# Side-chain changes in a nanobody against an anti-sigma F factor antagonist

The target was the anti-sigma F factor antagonist from Clostridiaceae.

Target sequence: MRLNLKTINKTLVITVFGDIDHHSSDEMRERIDRFIDNHSIRNIIFDFTNVNFMDSAGIGVIIGRYRKVSDMDGKVAIVNSRLHVKKLLEISGVHKIVGMYEEMDTAITEM

Starting nanobody, numbered sequentially along the chain: EVQLVESGGGLVQAGGSLRLSCVASGISLSRSLVAWYRQPPGNERDWVATIFRSSTISADSVKGRFTVSRDNAKNTLYLQMNSLEPEDTATYYCWDDQRSIWGQGTLVTVSS

Folding the sequences together gives this model.
Amino acid sequence: MRLNLKTINKTLVITVFGDIDHHSSDEMRERIDRFIDNHSIRNIIFDFTNVNFMDSAGIGVIIGRYRKVSDMDGKVAIVNSRLHVKKLLEISGVHKIVGMYEEMDTAITEM
Amino acid sequence: EVQLVESGGGLVQAGGSLRLSCVASGISLSRSLVAWYRQPPGNERDWVATIFRSSTISADSVKGRFTVSRDNAKNTLYLQMNSLEPEDTATYYCWDDQRSIWGQGTLVTVSS
């Protein structure tokens, strides 16, 4: 699993390459939280274009970051999730608290 | 065999409180993503709240009134429901992601 972290204004764009599971989720949390702590971030976009598999540890990463930015009235969005990832987001209720988009440009506009 | 068993439902007056339990056997809830859902009479099952490890989220309709917690020693998930309203009347279910299984449900009736 590999992460690319970049900012567009106060929005952190997290591009994930590979699988999101219990082994990779600890690294994700640590790197993302460190980045947020060292930058002025309000919103988060997860780009899942290159994520083939995600388990519940990935849901935990999303929930944790959602709560972190919610204290600042920030938003979370997810872009390009595949069908099985989308189903997990739905049954966990995450789709009710984050934006879900097919395109990055749309997600940026809605931040 | 993996099972989830909900309990703690009953009849309560509006403004009252209830605590529901979901006891798991055959799996450990400490590493599970677990969700509470509810099905009002004659309606579809609606998401209520989710917990994964120490992280929780809940539906806007219950935010501030319902709290999810877990007792790992008892392998039990709780839903503390405060300030109950008649609209909270439903059968409440827990769901576990490890086996994609539901409990049997426990009925909560809130009278005005």
């Amino acid at each position: 699993m590999r992460l690319n972290l970049k900012t567009i204004n106060k929005t952190l764009v997290i591009t994930v390459f590979g699988d999101i599971d219990h082994h990779s989720s600890d690294e994700m949390r640590e790197r993302i939280d460190r980045f947020i702590d060292n930058h002025s971030i309000r919103n988060i976009i997860f780009d899942f274009t290159n994520v083939n598999f995600m388990d519940s540890a990935g849901i935990g990463v999303i929930i944790g970051r959602y709560r972190k930015v919610s204290d600042m009235d920030g938003k979370v969005a997810i872009v390009n999730s595949r069908l099985h990832v989308k189903k997990l987001l739905e049954i966990s209720g995450v789709h009710k608290i984050v934006g879900m988009y097919e395109e990055m440009d749309t997600a940026i506009t809605e931040m | 065999e993996v099972q989830l068993v909900e309990s703690g439902g009953g009849l309560v007056q509006a403004g009252g409180s209830l605590r529901l339990s979901c006891v798991a056997s055959g799996i450990s809830l400490s590493r599970s993503l677990v969700a509470w859902y509810r099905q009002p009479p004659g309606n579809e099952r609606d998401w209520v709240a989710t917990i994964f490890r120490s992280s929780t989220i809940s539906a806007d309709s219950v935010k501030g009134r319902f709290t999810v917690s877990r007792d790992n020693a008892k392998n039990t998930l709780y839903l503390q429901m405060n300030s109950l309203e008649p609209e909270d009347t439903a059968t409440y279910y827990c769901w576990d992601d490890q086996r994609s299984i539901w409990g049997q449900g426990t009925l909560v009736t809130v009278s005005s």

Every structure and binding outcome described here was computed rather than measured.

## Thr50His, Phe52Asn and Arg53Tyr

The first variant combined Thr50His, Phe52Asn and Arg53Tyr in the binder's CDR2, and computed binding went down sharply from that of the starting design. Thr50 had formed a hydrogen bond to the backbone of target Ser92, Phe52 had rested on target Ser56, Ala57 and Gly60, and Arg53 had sat near the like charge of target Arg29. The variant could not be placed reliably, so its contacts were unknown. Any benefit from removing the charge repulsion was apparently outweighed.

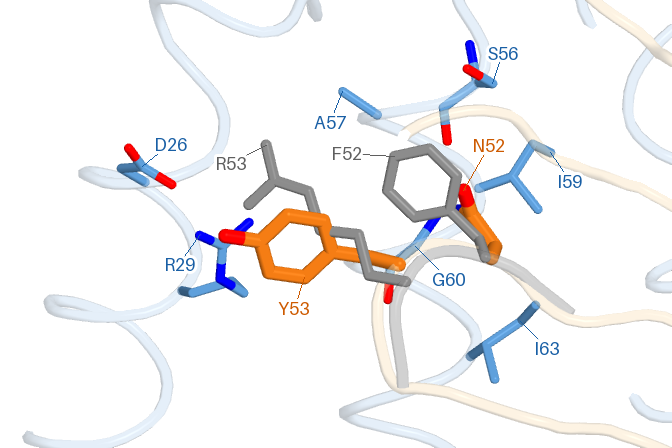
Phe52Asn and Arg53Tyr laid onto the earlier pose near target Arg29, Ser56 and Gly60, with old side chains gray, new ones orange and target residues blue. In every panel, a dashed line is a polar contact in that particular model; the text counts only contacts that most of the models share.

## Phe52Met, Arg53Lys and Ile57Phe

With Phe52Met, Arg53Lys and Ile57Phe, the nanobody was predicted to bind far more weakly than the starting design. Binder Ile57, also in CDR2, had lain against a hydrophobic patch formed by target Ile63, Tyr66, Val94 and Ile97. A rigid phenyl ring may have been too bulky there, but with three changes and no dependable model of the complex, the cause remained open.

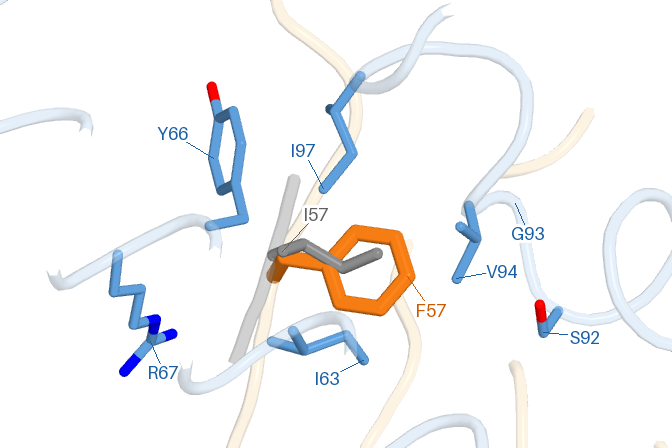
Ile57Phe with target Ile63, Tyr66, Val94 and Ile97.

## Phe52Met, Ile57Leu and Ser58Gly

Computed binding also fell steeply with the CDR2 changes Phe52Met, Ile57Leu and Ser58Gly. Binder Ser58 had only grazed target Ile97, although glycine there could have loosened the backbone. The other two changes kept hydrophobic character while altering shape. No clear binding arrangement emerged to separate these effects.

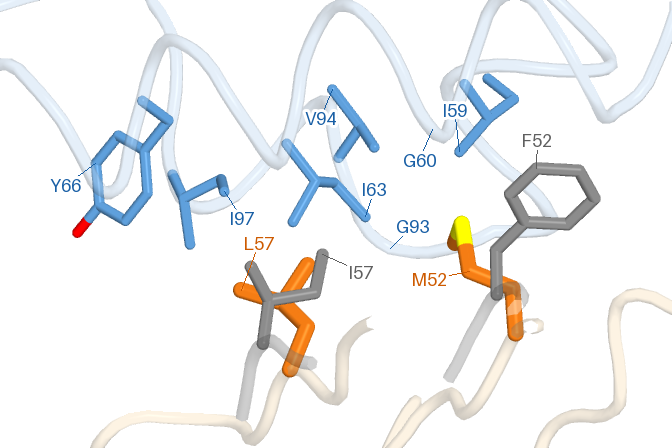
Ile57Leu and Phe52Met with target Ile59, Gly60, Ile63 and Tyr66.

## Arg31Tyr, Leu33Met and Ile57Val

A variant carrying Arg31Tyr and Leu33Met in CDR1, together with Ile57Val, was predicted to bind much more weakly. Binder Arg31 had made only slight contact with target His22, whereas Leu33 had nestled among target Ser56, Ile59 and Ser92. Flexible methionine might have filled that space less well, though the variant's position was too uncertain to tell.

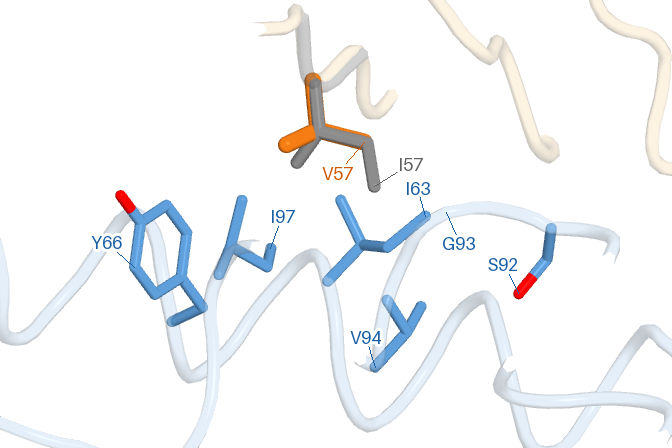
Ile57Val laid onto the earlier pose beside target Ile63, Tyr66, Val94 and Ile97.

## Leu33Trp, Phe52Ile and Ile57Phe

Leu33Trp, Phe52Ile and Ile57Phe together brought a large drop in computed binding. All three binder positions had lain against the target helix bearing Ser56, Ile59, Gly60 and Ile63. Large rings at both 33 and 57 could have held the nanobody away from this helix, but no reliable structure was available to confirm crowding.

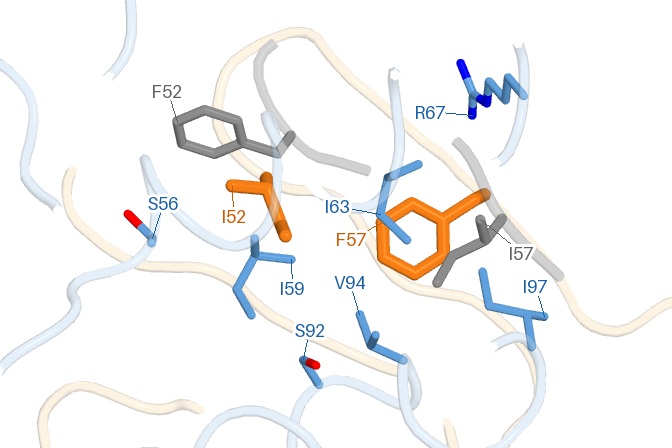
Ile57Phe and Phe52Ile with target Ser56, Ile59, Ile63 and Val94.

## Leu33Met, Arg53Lys and Ile57Val

The conservative set Leu33Met, Arg53Lys and Ile57Val was predicted to bind far more weakly than the starting design. Here the contacts could be compared. Binder Met33 kept target Ile59 and Ser92 but lost Ser56, Val57 kept target Ile63, Tyr66 and Ile97 but lost Val94, and Lys53 still placed a positive charge near target Arg29.

Elsewhere, the binder's framework Trp47 stopped leaning on target Ser92, while binder Thr56 gained a hydrogen bond to target Arg67. Thinner packing may have contributed, but these modest shifts did not fully explain so large a loss.

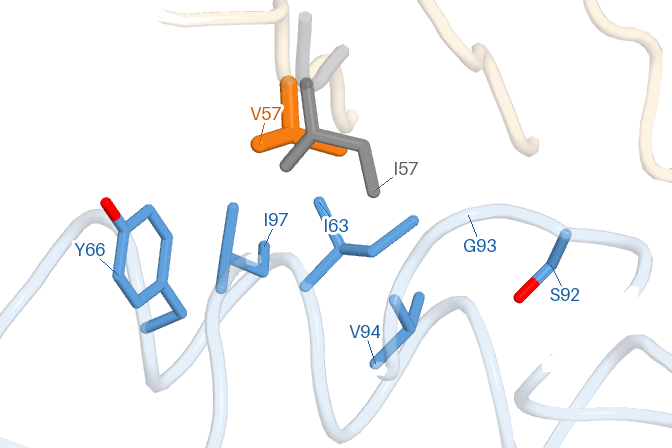
Ile57Val with target Ile63, Tyr66, Val94 and Ile97.

## Ala35Pro, Arg53Lys and Trp95Tyr

Computed binding went far down with Ala35Pro, Arg53Lys and Trp95Tyr, and the complex could not be modelled with confidence. Binder Trp95 in CDR3 had covered target Ile91, which Ala35 in CDR1 had just brushed. Tyrosine offers less hydrophobic surface than tryptophan, and proline lacks the backbone NH needed for regular strand pairing. Either could have mattered, and lysine retained the positive charge at position 53.

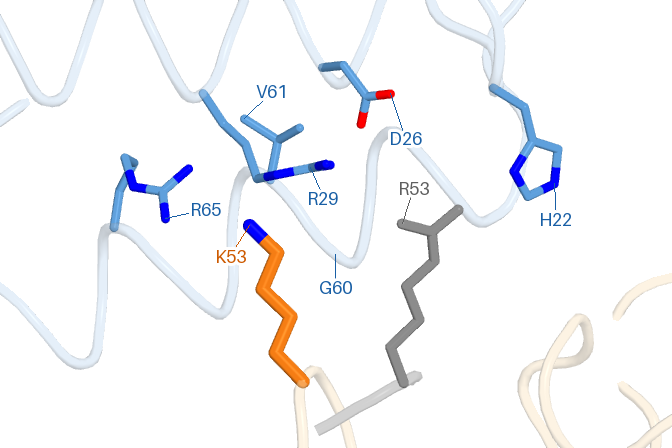
Arg53Lys laid onto the earlier pose near target His22, Asp26 and Arg29.

## Ile57Leu

Ile57Leu alone was enough to make the nanobody's predicted binding much weaker. The contacts of binder Ile57 with target Ile63, Tyr66, Val94 and Ile97 gave way to an undefined arrangement. Leucine has the same volume as isoleucine but branches one carbon farther from the backbone. The result therefore suggested that shape mattered here, and that hydrophobicity alone was insufficient.

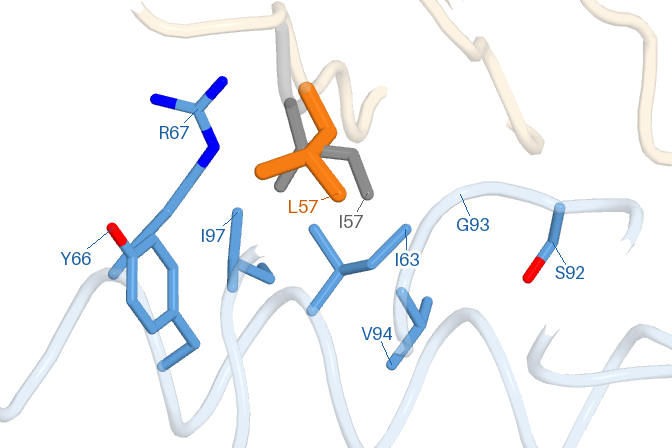
Ile57Leu with target Ile63, Tyr66, Val94 and Ile97.

## Leu33Ile, Arg53Pro and Ile57Val

The variant with Leu33Ile, Arg53Pro and Ile57Val was predicted to bind much more weakly and had no trustworthy placement. Isoleucine moved the branch point of the binder side chain that had met target Ser56, Ile59 and Ser92. Proline removed the charge near target Arg29, but could also have distorted CDR2. Neither effect could be distinguished from that of shortening residue 57.

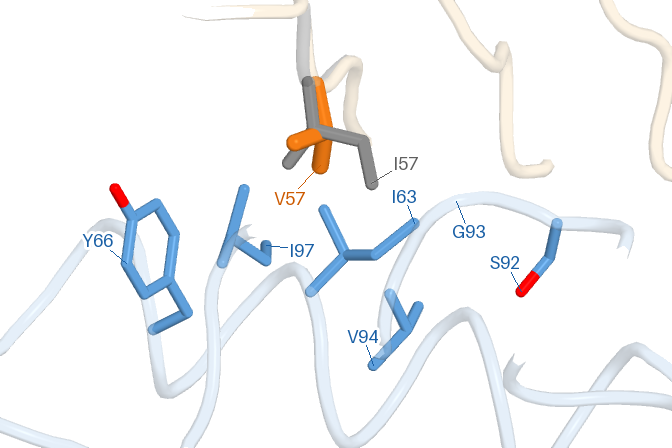
Ile57Val laid onto the earlier pose near target Ile63, Tyr66, Val94 and Ile97.

## Phe52Asn

On its own, Phe52Asn lowered computed binding greatly, leaving the starting design still the best design so far. The binder's ring had covered target Ser56, Ala57 and Gly60, a stretch of helix with small side chains and few polar partners. Although the new contacts could not be established, burying an amide there would plausibly cost hydration with little return. This change could by itself have accounted for the first variant's decline.

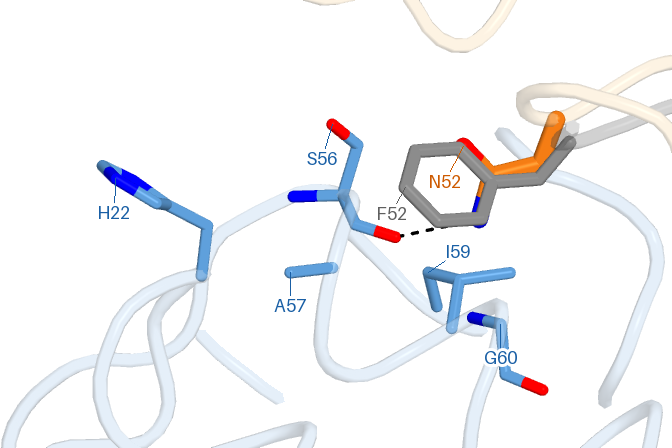
Phe52Asn with target Ser56, Ala57, Ile59 and Gly60.

## Leu33Phe, Trp95Met and Asp97Tyr

When Leu33Phe was combined with Trp95Met and Asp97Tyr in CDR3, computed binding dropped heavily. The changes enlarged the binder residue beside target Ile59, removed the ring over target Ile91, and replaced the carboxylate that had hydrogen-bonded to target Ser56. With no settled orientation for the variant, none could be singled out.

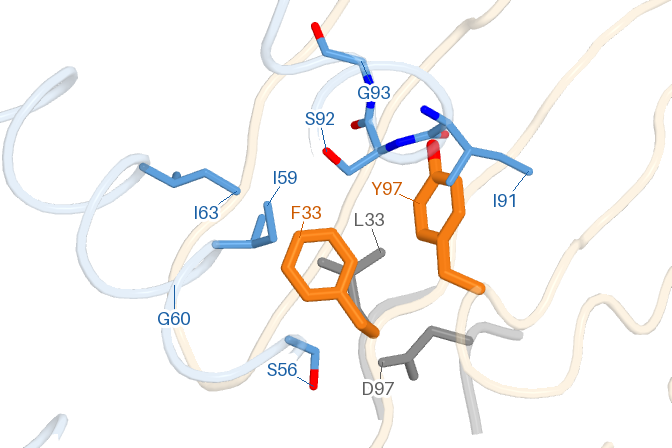
Leu33Phe and Asp97Tyr laid onto the earlier pose near target Ser56, Ile59, Ile91 and Ser92.

## Arg31Gly, Thr56Arg and Ile57Arg

Arg31Gly, Thr56Arg and Ile57Arg gave a nanobody predicted to bind far more weakly. The backbone of binder Thr56 had hydrogen-bonded to target Arg67, and Ile57 had occupied the neighboring hydrophobic patch. The new arginines probably brought positive charge close to target Arg67 and onto a nonpolar surface, although the modelled complex was too doubtful to show this.

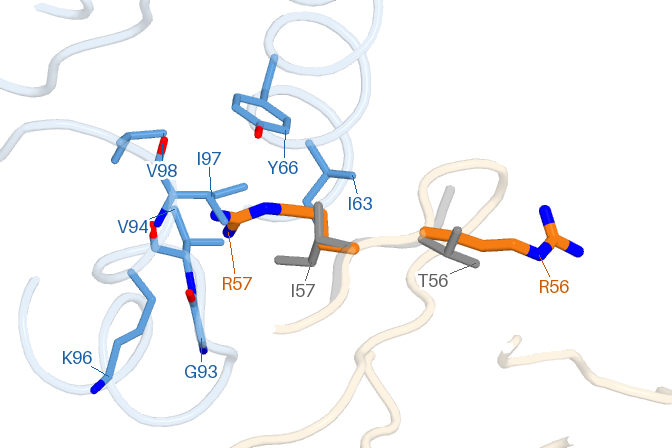
Ile57Arg and Thr56Arg laid onto the earlier pose near target Ile63, Tyr66, Lys96 and Ile97.

## Phe52Val

With the single change Phe52Val, computed binding went up, and this variant became the best design so far. Where phenylalanine had touched target Ser56, Ala57 and Gly60, valine met Ile59 and Gly60. Binder Arg53 now packed against target Arg29, and framework Trp102 reached target Ile91.

A compact hydrophobic side chain may have let the nanobody settle closer to the helix. The contrast with asparagine suggested that being smaller helped only if the residue also stayed nonpolar. Methionine and isoleucine, both larger than valine, had appeared here only alongside other changes. Val52 was carried forward.

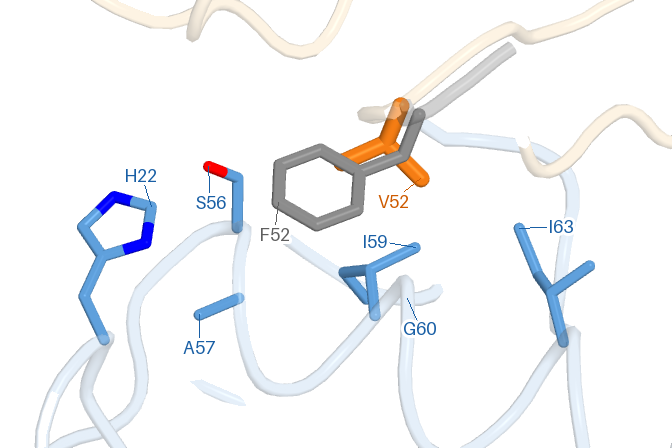
Phe52Val with target Ser56, Ala57, Ile59 and Gly60.

## Asp97Ile

Adding Asp97Ile to the Val52 design gave a variant predicted to bind more weakly. Binder Asp97 had by then been only in light contact with target Ser56. Isoleucine lay against target Ile91 and Ser92, and binder Gln98 gained packing and a hydrogen bond with target Ser56.

However, binder Leu33 lost target Ser92, and the framework residues Tyr37 and Trp102 both lost their packing against target Ile91. The new side chain seemed to compete for surface that its neighbors already covered. Asp97 was retained.

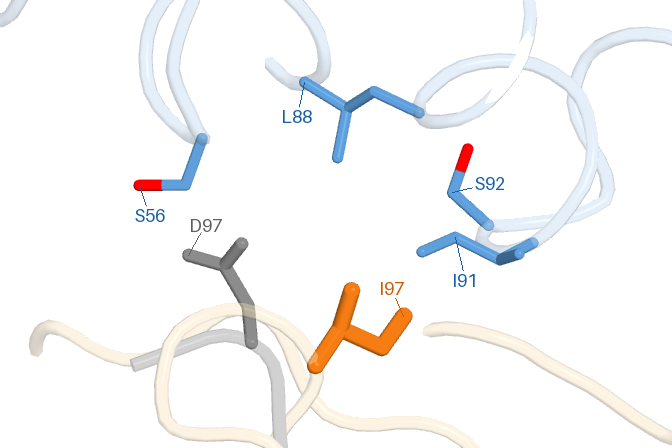
Asp97Ile with target Ser56, Leu88, Ile91 and Ser92.

## Ser55Glu, Ile57Ala and Ser100Lys

The Val52 design with Ser55Glu, Ile57Ala and Ser100Lys was predicted to bind more tightly, and all three changes passed into the new best design so far. In CDR2, Ser55 had touched only target Ile63, while the longer Glu55 lay along target Gly60, Ile63 and Gly64. Binder Ala57 kept Ile63 but gave up target Tyr66, Val94 and Ile97, and binder Trp47 picked up the contact with Ile97. Position 100 in CDR3 made no lasting contact before or after.

The target's glycines leave room on the helix face, which the glutamate's methylene groups may have used. Alanine was surprising after the losses with other replacements at 57. It may have been small enough to permit repacking, or have depended on Val52 and Glu55. No change was tested separately, so the gain belonged to the set.

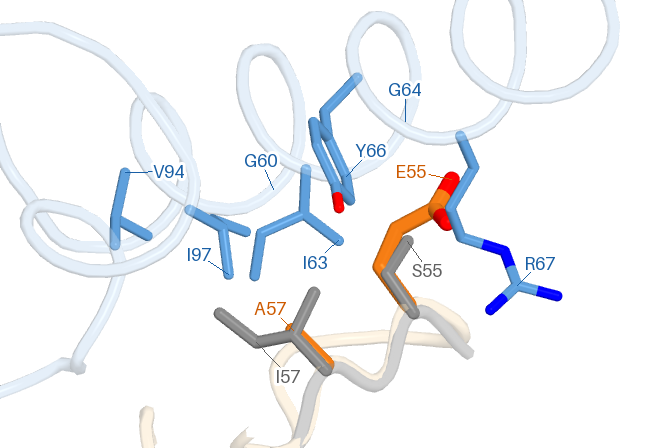
Ile57Ala and Ser55Glu with target Gly60, Ile63, Gly64 and Ile97.

## Leu33Phe, Val52Ile and Asp97Lys

Leu33Phe, Val52Ile and Asp97Lys sent computed binding far below that of the best design so far, and were not kept. In that design, binder Leu33 and Val52 both rested on target Ser56 and Ile59, while Asp97 skimmed target Leu88 and Ile91. Enlarging two residues that shared one surface may have crowded it, and lysine reversed a charge nearby. The variant's placement was too uncertain to decide between these explanations.

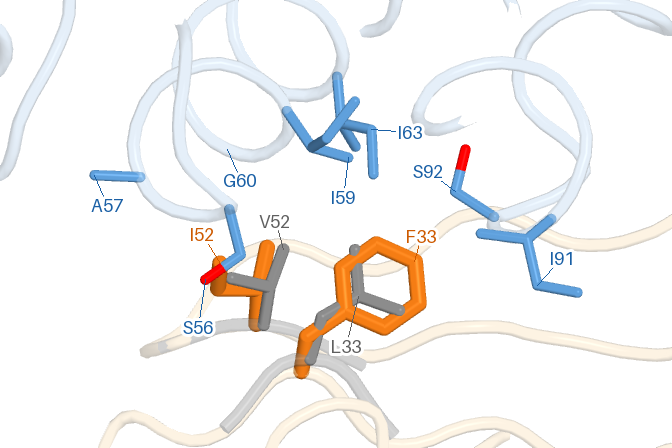
Leu33Phe and Val52Ile with target Ser56, Ile59, Gly60 and Ser92.

## The resulting design and the target's preferences

The best design overall carried Phe52Val, Ser55Glu, Ile57Ala and Ser100Lys. It was predicted to bind far more tightly than the starting nanobody, with a confidently modelled interface.

Final sequence: EVQLVESGGGLVQAGGSLRLSCVASGISLSRSLVAWYRQPPGNERDWVATIVRSETASADSVKGRFTVSRDNAKNTLYLQMNSLEPEDTATYYCWDDQRKIWGQGTLVTVSS

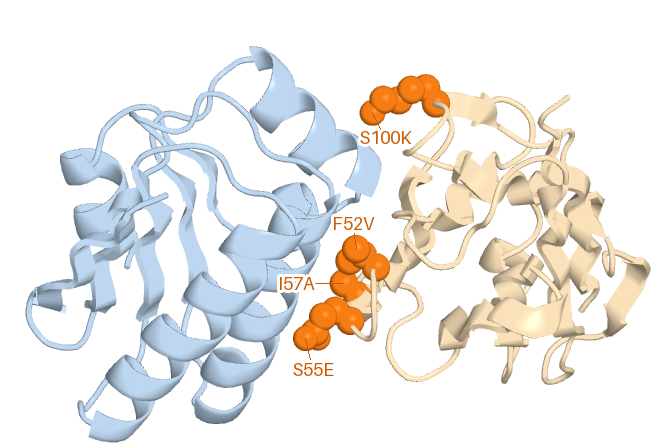
The whole final complex, with the target pale blue, the binder pale orange and side chains that differ from the start as orange spheres.

The predictions favored a close fit along the target helix from Ser56 to Gly64. This came from leucine at binder position 33, a compact nonpolar valine at 52, and Glu55 paired with Ala57 beside target Ile63. Binder Arg53 remained against target Arg29 despite their like charges, and no variant tested its replacement alone.

Around target Ile91 and Ser92, the favored design used aromatic side chains and hydrogen bonds to the target backbone. Binder Tyr37, Trp95 and Trp102 surrounded Ile91, with Tyr37 also bonding to its backbone. Binder Trp47 and Thr50 bonded to the backbone of Ser92, and Trp47 extended over target Gly93, Lys96 and Ile97.

The predictions most directly disfavored asparagine at binder position 52, leucine at 57 and isoleucine at 97. Large rings at 33 or 57 and arginines at 56 and 57 also accompanied weaker computed binding, though only in combinations. Overall, the models favored side chains that fitted the helix without displacing the residues gathered around target Ile91 and Ser92.